The target is a ParB/Sulfiredoxin domain-containing protein from unclassified Acidobacteriota, possibly one domain of a longer chain: MKFTHHGLQIEMPDNWWTEARMSGFVPVFKAYRVNHSLFQNVREVPLEYVGPVSCNARVGIFSDSEEEGSARERVLRILRGFRFDDAIPPVEIVEGQAGYPYRYKLVHGAHRFYCSLAAGFKCVPSIEGCDGGEGSGIVRR

The starting design is a 65-residue minibinder: MKFRLNGIEFSPEAAKYLKLFVRIRNKHGKLSKEEKRRIFKIQKKRMKKEGIDKRAIRYLEDYFL

Co-folded model of the target and the binder:
């Protein structure tokens, strides 16, 4: 399945969607469920306020690589969490710095973020992250 | 008190390790994959010694690495 986020082209294998039993899924809430006993200060942030990951165009977000391990296993776990209303950790964001054209920058949780976009959620549960790196062009997980 | 993340049961002890990995990421900036593996290898031994469930350890590995 194909979709876009602020001009970034994204493709998830169709068989991952069907394996997770996501056919006909419609979000009941704006964002996926979070365990608030474990995670404090969680905010629901509109997906449109978050900038696209800075990506290596040669390596897709939903591809397996030796360095990243199995994206398939991770994505299926996230999607099944949506389908069966399991709690899932919030993503990590920071405020965009001067010169960054979006309100927030995603620093951790790219799979949870783009799975949320694919599933039709309007928001993502978020906590404050740490932008520790230049060359953090690819947000993992 | 137990809780669930993505269908995996977490003991309070396992939850402490999840919080630890979040703090490590936040304090040390972007870690290389090799650095993450080295850190996780140390913590995995501790988690096993503490009797943390294998499914929770696997989840934490996937979360951190």
């Amino acid at each position: 399945m194909k979709f876009t986020h602020h001009g970034l082209q994204i493709e998830m294998p169709d068989n991952w969607w069907t394996e997770a039993r996501m056919s006909g899924f419609v979000p009941v809430f704006k964002a996926y469920r979070v365990n608030h006993s474990l995670f404090q200060n969680v905010r629901e942030v509109p997906l449109e306020y978050v900038g696209p990951v800075s990506c290596n165009a040669r390596v897709g977000i939903f591809s397996d690589s030796e360095e990243e391990g199995s994206a398939r296993e991770r994505v299926l776990r996230i999607l099944r969490g949506f389908r069966f209303d399991d709690a899932i950790p919030p993503v990590e964001i920071v405020e965009g710095q001067a010169g960054y054209p979006y309100r927030y920058k995603l620093v951790h949780g790219a799979h949870r973020f783009y799975c949320s976009l694919a599933a039709g959620f309007k928001c993502v549960p978020s906590i404050e992250g740490c932008d520790g790196g230049e060359g953090s062009g690819i947000v993992r997980r | 008190m137990k809780f669930r993340l993505n269908g995996i049961e977490f003991s309070p002890e396992a939850a402490k390790y999840l919080k630890l990995f979040v703090r490590i990421r936040n304090k040390h900036g972007k870690l290389s994959k090799e650095e993450k593996r080295r850190i996780f290898k140390i913590q995995k031994k501790r988690m096993k010694k503490e009797g943390i469930d294998k499914r929770a350890i696997r989840y934490l590995e996937d979360y951190f690495l």

The site combines greasy and charged surfaces. Target loops supply the hydrophobic L38 and F39 and the stretch D86, A87, I88 and P89. A target helix presents R74 and R77, and its strands contribute E92 and H108. The binder meets these with its first strand, the following loop, and its first and third helices.

Every structure and outcome here is computed, and none has been checked by experiment. Each round mutates the working design, the best so far, and is compared with it.

We begin with L18→Y + K30→H + Y63→W. Binder L18, in the first helix, rests on target L38 and F39, loop residue K30 lies against target S136, and Y63, in the third helix, meets target P89 and H108. Computed binding goes down, and the variant has no reliable placement on the target. Two hydrophobic contacts receive larger rings, so crowding is plausible, but no single mutation can be blamed.

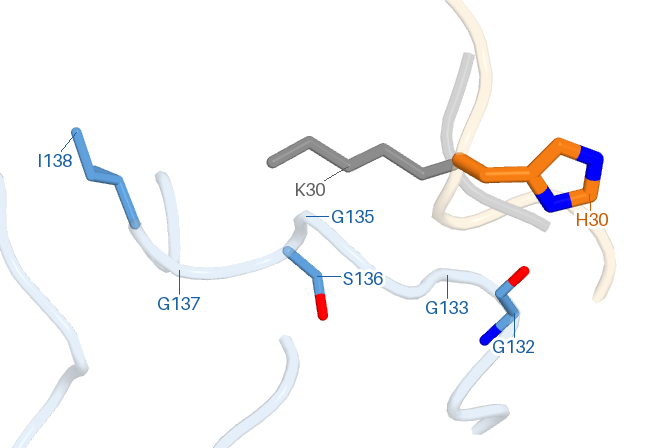
K30→H near target S136, with the variant overlaid on the earlier design's pose; in the close-ups, old side chains are gray, new ones orange and target residues blue. The close-ups each come from a single predicted structure, whose polar contacts are dashed; the description keeps to bonds found in a majority of the models.

Next comes R4→S + Y63→L. Binder R4, on the first strand, only grazes target D86 and A87, while Y63 covers target P89 and H108. The pair scores below the working design and yields no trustworthy pose. Leucine may be a poor substitute for a flat ring against proline, though removing a positive charge near target D86 could also matter.

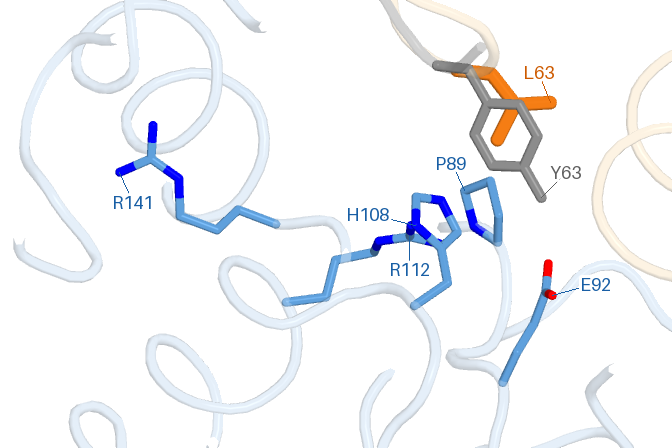
Y63→L with target P89, E92 and H108.

Round three is R25→N + K33→L + Y59→S. From the first helix, binder R25 forms a salt bridge with target E92 and hydrogen-bonds to target H108. K33, in the second helix, bonds to the backbone of target E67, and Y59, in the third, leans on target R77. The calculation disfavors the set and cannot place it confidently. Asparagine lacks arginine's reach and charge, leucine's side chain cannot hydrogen-bond, and serine offers little packing surface, so any of the three could contribute.

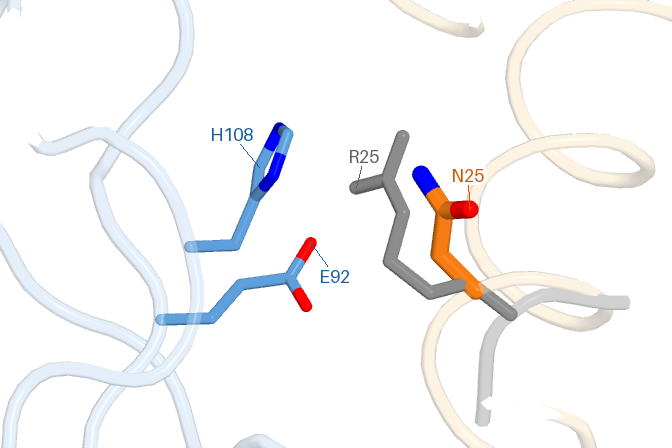
R25→N beside target E92 and H108, with the variant overlaid on the earlier design's pose.

In L5→M + E61→R, the first-strand leucine sits against target L38 and A87, whereas binder E61, in the third helix, has no consistent target partner. These mutations are expected to hurt, and the pose is again uncertain. Flexible methionine may fit less snugly than leucine, or the added positive charge may be unwelcome at an arginine-rich site.

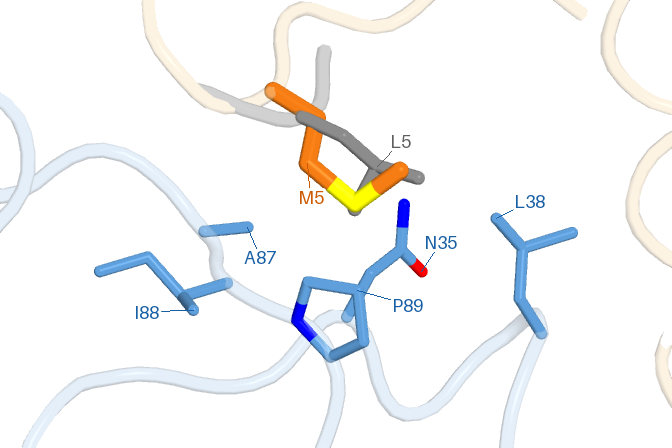
L5→M among target L38, A87, I88 and P89.

Now take N26→R + K33→R + F64→I. Binder N26, in the first helix, brushes target E92 and E128 through C130. K33 has its bond to target E67, and F64, in the third helix, makes no lasting target contact. The variant scores below the working design, with no dependable pose to explain why. The working design is still the starting sequence.

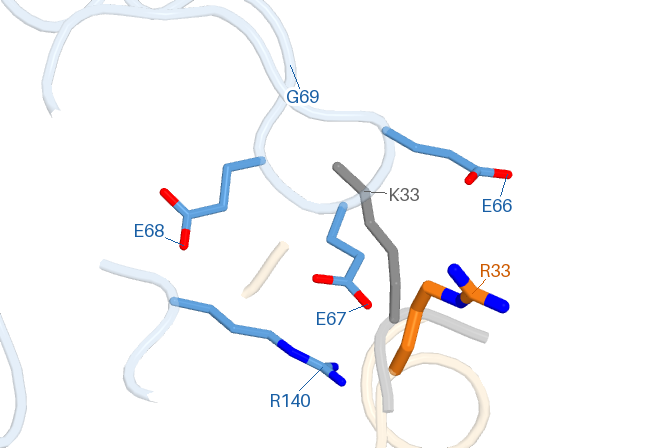
K33→R near target E67 and E68.

Round six pairs N6→E + R58→Q. Binder N6, in the loop after the first strand, lies against target R77 and I88 and hydrogen-bonds to the backbones of target R77 and A87. R58, in the third helix, forms a salt bridge with target E73. Computed binding goes up, and both mutations are carried forward.

The new E6 keeps the backbone bond to target A87, extends its packing to target P89 and forms a salt bridge with target R77. Q58 has no regular contact, and binder K33 loses its bond to target E67. Glutamate seems well suited here because its carbon chain can pack while its tip pairs with arginine. Both mutations also make the binder more negative, so their contributions cannot be separated.

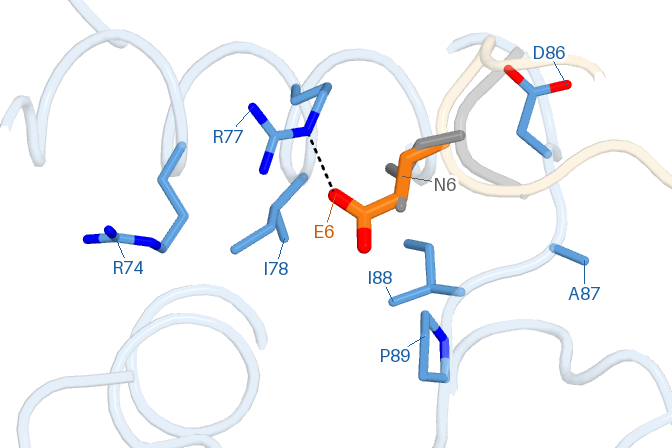
N6→E with target R77, A87, I88 and P89.

Consider K30→E + K33→R. In the current model, binder K30 lies against target G132, and K33 pairs with target E68. The calculation favors the combination, which becomes the working design. E30 only skims target C130 and G132. R33 retains the salt bridge and adds a bond to the backbone of target E67, although it approaches the like-charged target R141. Arginine's extra hydrogen-bond donors may help, but K33→R also appeared in the disfavored fifth round, so its company evidently matters.

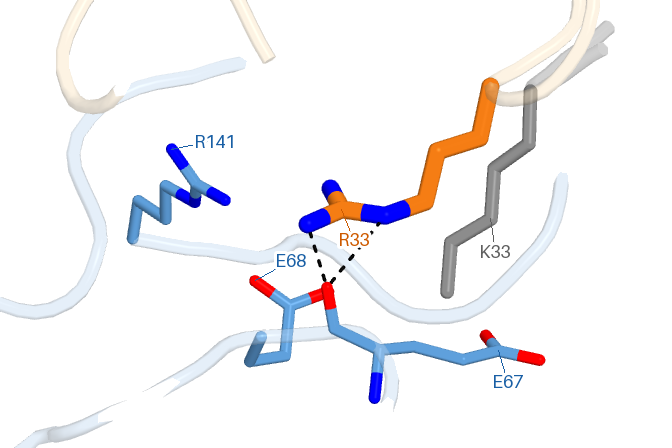
K33→R with target E67, E68 and R141.

The following round makes R4→Y + R33→A + Q58→F. Binder R4 now has a salt bridge with target D86, R33 holds target E67 and E68, and Q58 just reaches target E73. Together they are expected to hurt. Y4 merely brushes target N35 and A87, neither A33 nor F58 keeps a contact, and binder K36 comes near the like-charged target R140. Giving up two salt bridges without new packing is a likely cause.

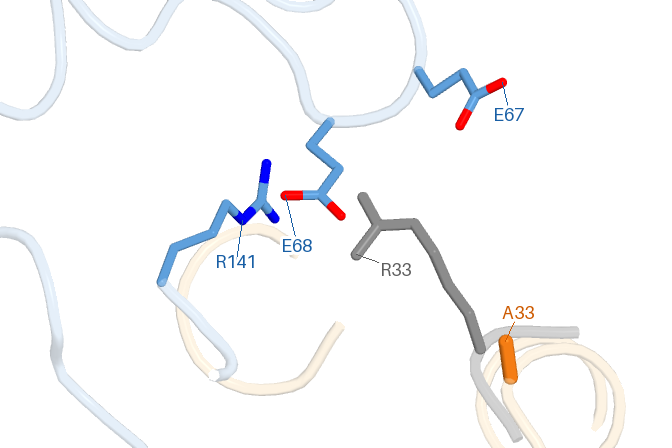
R33→A with target E67, E68 and R141.

With M1→W + L18→Y, the binder's first residue starts without a stable target contact, while L18 rests on target L38. Computed binding goes down sharply, and no credible pose emerges. Both variants containing Y18 have now fared poorly, suggesting that a larger ring with a polar tip does not suit this spot, though it has never been tested alone.

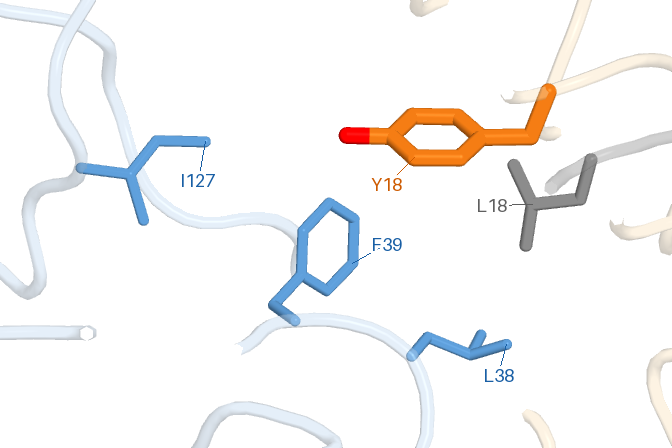
L18→Y near target L38, F39 and I127.

Round ten brings F3→V + N26→M. Binder F3, on the first strand, lies against target L38, and N26 lightly touches target I127 and E128. This variant scores above the working design and replaces it. V3 makes only light contact with target N35 and L38, and M26 with target Q40 and I127. Elsewhere, binder D62 gains packing on target R74, while E6 loses its salt bridge. Valine suits strands and may let the binder settle differently, but the contacts do not clearly explain the gain.

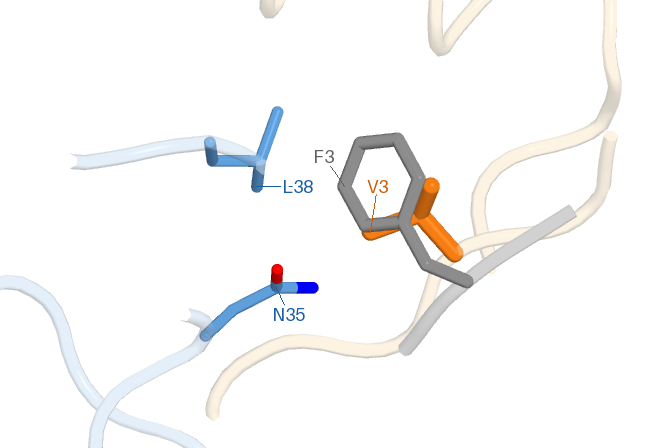
F3→V beside target N35 and L38.

In M26→Q + L31→M, binder M26 has those light contacts with target Q40 and I127, and loop residue L31 has no settled partner. Computed binding is essentially unchanged, so neither mutation is kept. Q26 grazes target F39 and I127, and M31 stays uninvolved. Position 26 appears to accept a polar or a nonpolar side chain of this length.

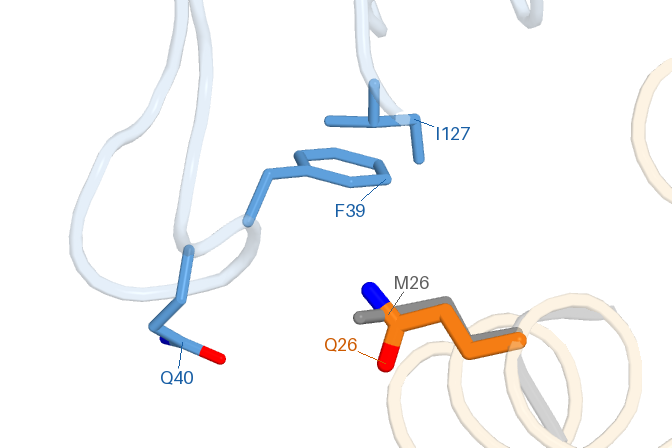
M26→Q with target F39, Q40 and I127.

Then comes R33→V + L65→F. Binder R33 bonds to the backbone of target E67 and lies against the like-charged target R140, to which the terminal L65 makes a backbone hydrogen bond. The variant scores about level with the working design, which stays. V33 hardly reaches target E134, while F65 settles against target R141. Lost bonds may be offset by less repulsion and new packing, so arginine at 33 is not indispensable.

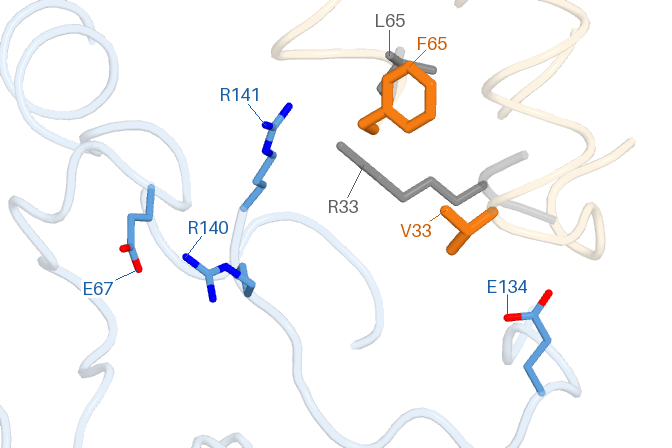
R33→V and L65→F with target E67, E134, R140 and R141.

The terminal mutation returns in E30→A + L65→F, where binder E30 only skims target C130 and L65 bonds to target R140. The calculation has no clear preference, and the working design stands. A30 also skims target C130, F65 brushes target H108 and R141, and binder D62 loses a salt bridge with target R74. Neither mutated side chain seems to carry much of the interface.

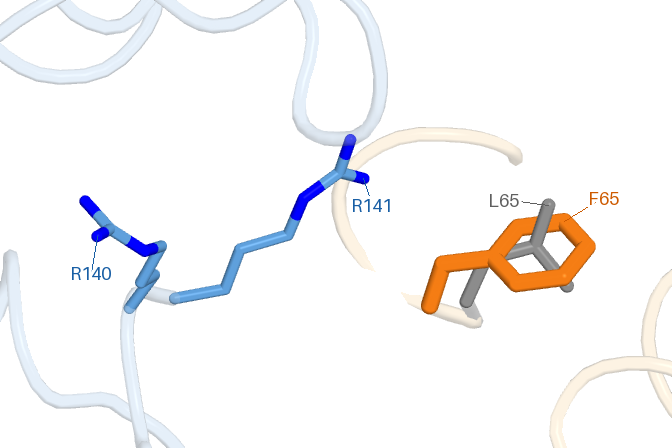
L65→F near target R140 and R141.

Round fourteen tries L5→F + G29→Y. Binder L5 sits against target L38 and A87, and loop residue G29 is just within reach of target C130. The pair scores far below the working design. Yet F5 spreads across target N35, L38, F39, A87, I88 and P89, and Y29 meets target D131. Meanwhile, binder Y63 loses its packing on target F39 and its backbone bond to target H108. The added bulk may displace the third helix, or losing glycine may strain the loop. A residue can touch more of the target while the overall fit worsens.

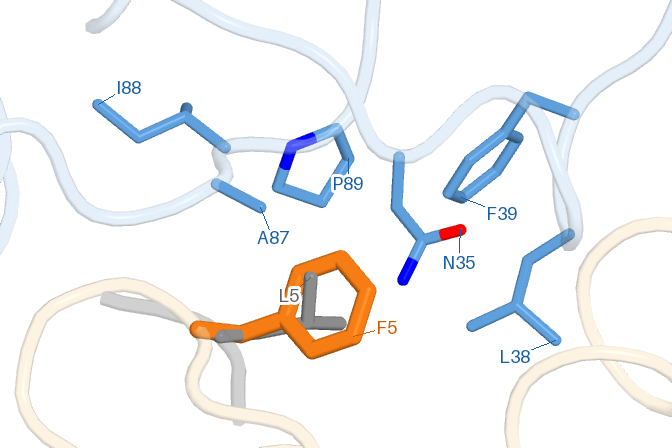
L5→F among target L38, F39, A87, I88 and P89.

Next is S11→D + V22→I + Y59→F. Binder S11, in a loop, has no persistent target contact. V22, in the first helix, rests on target F39, and Y59 on target R77. Computed binding goes up, and all three are adopted.

I22 now spans target L38 and F39, F59 lies against target P89, and D11 remains off the interface. Binder E6 regains its salt bridge with target R77, while L18 loosens from target L38. One extra carbon at 22 and one less hydroxyl at 59 plausibly refine the hydrophobic fit, though the credit belongs to the set.

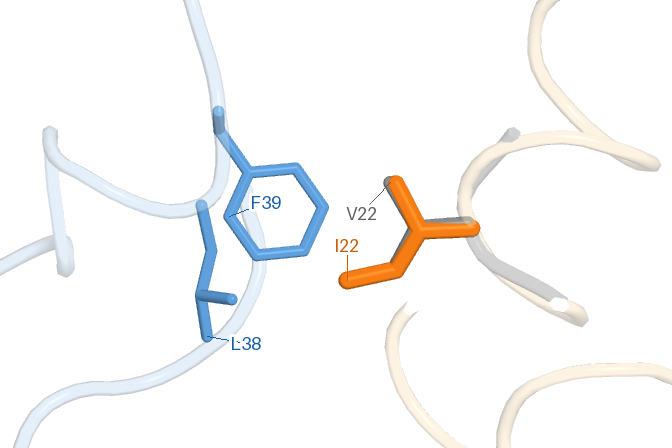
V22→I against target L38 and F39.

For R33→A + L65→M, binder R33 starts near the like-charged target R141, and L65 lightly touches target H108 and R141. The calculation disfavors the pair. A33 has no steady partner, and M65 only grazes target H108. Relieving repulsion might have helped, so these contacts leave the decline unexplained.

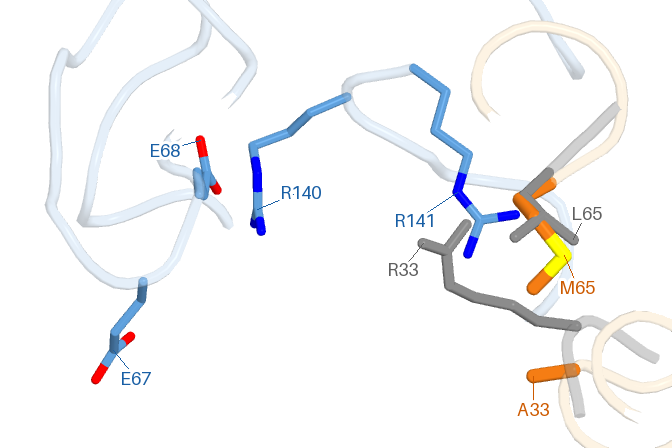
L65→M and R33→A near target E67, E68, R140 and R141.

Round seventeen is E6→N + I8→E + E30→M. Binder E6 pairs with target R77 and lies along target I88 and P89. I8, on the second strand, also rests on target R77, and E30 skims target C130 and G133. The set is expected to hurt badly. N6 recovers its original contacts but has no salt bridge, E8 loses touch with the target, and M30 stays peripheral. Binder F59 also leaves target P89. Target R77 probably benefits from an acid at its tip and a hydrophobe along its stem, and moving the acid to position 8 supplies neither.

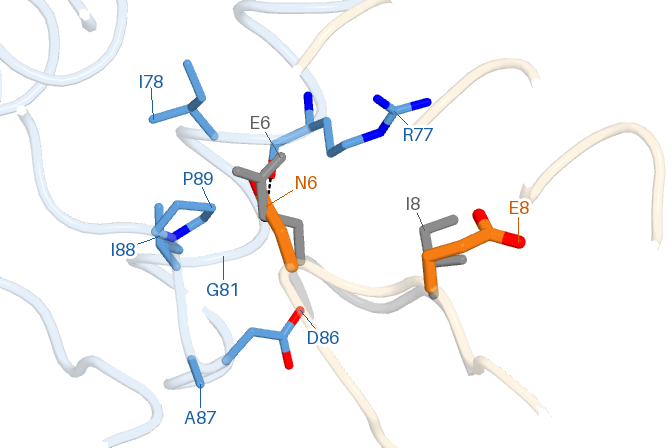
E6→N and I8→E around target R77, I88 and P89.

Now consider E6→M + L18→G + R25→I. Binder E6 holds target R77, L18 grazes target L38, and R25 pairs with target E92 while lying on target H108. Computed binding goes down steeply, leaving no reliable pose. Two salt-bridging residues disappear and glycine may destabilize the first helix, so there are several possible causes.

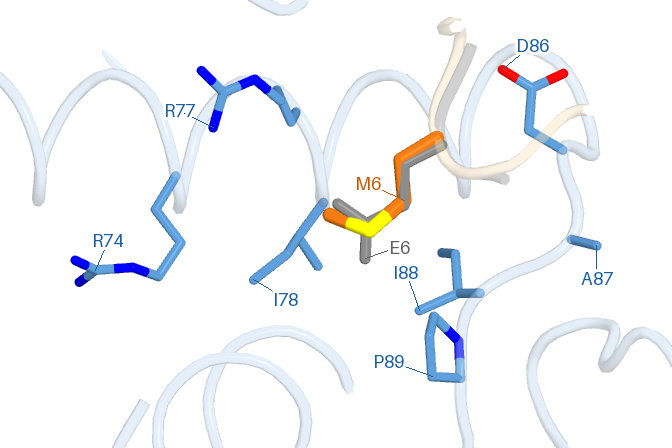
E6→M with target R77, A87, I88 and P89.

The best design overall comes from round fifteen and carries F3→V + N6→E + S11→D + V22→I + N26→M + K30→E + K33→R + R58→Q + Y59→F. It scores far above the start, with a confidently predicted interface.

Its sequence is: MKVRLEGIEFDPEAAKYLKLFIRIRMKHGELSREEKRRIFKIQKKRMKKEGIDKRAIQFLEDYFL

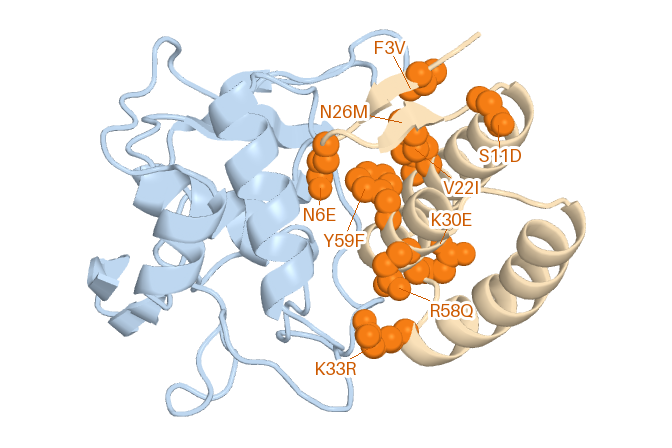
The final complex, with the target pale blue, the binder pale orange and side chains that differ from the start shown as orange spheres.

For this target, the predictions favor closely fitted hydrophobic contacts bordered by complementary charges. Binder V3, L5 and I22 cover target L38, with I22 also reaching target F39. Rings at binder 59 and 63 meet target P89, and the loop at binder 6 and 7 makes backbone hydrogen bonds to target A87 and D86. Target R77 is best served by acids at binder 6 and 62, with hydrophobic I8 alongside. Arginines at binder 4 and 25 answer target D86 and E92, while positions 26, 30, 33 and 65 tolerate some substitutions.

The calculation disfavors variants that put larger rings at binder 5, 18 or 63, remove the ring at 59 or 63, or take away the charges at 4, 6 or 25. Since every mutation was tested in company, these are tendencies, and the safest reading is to preserve the charge pairs and adjust hydrophobic packing in small steps.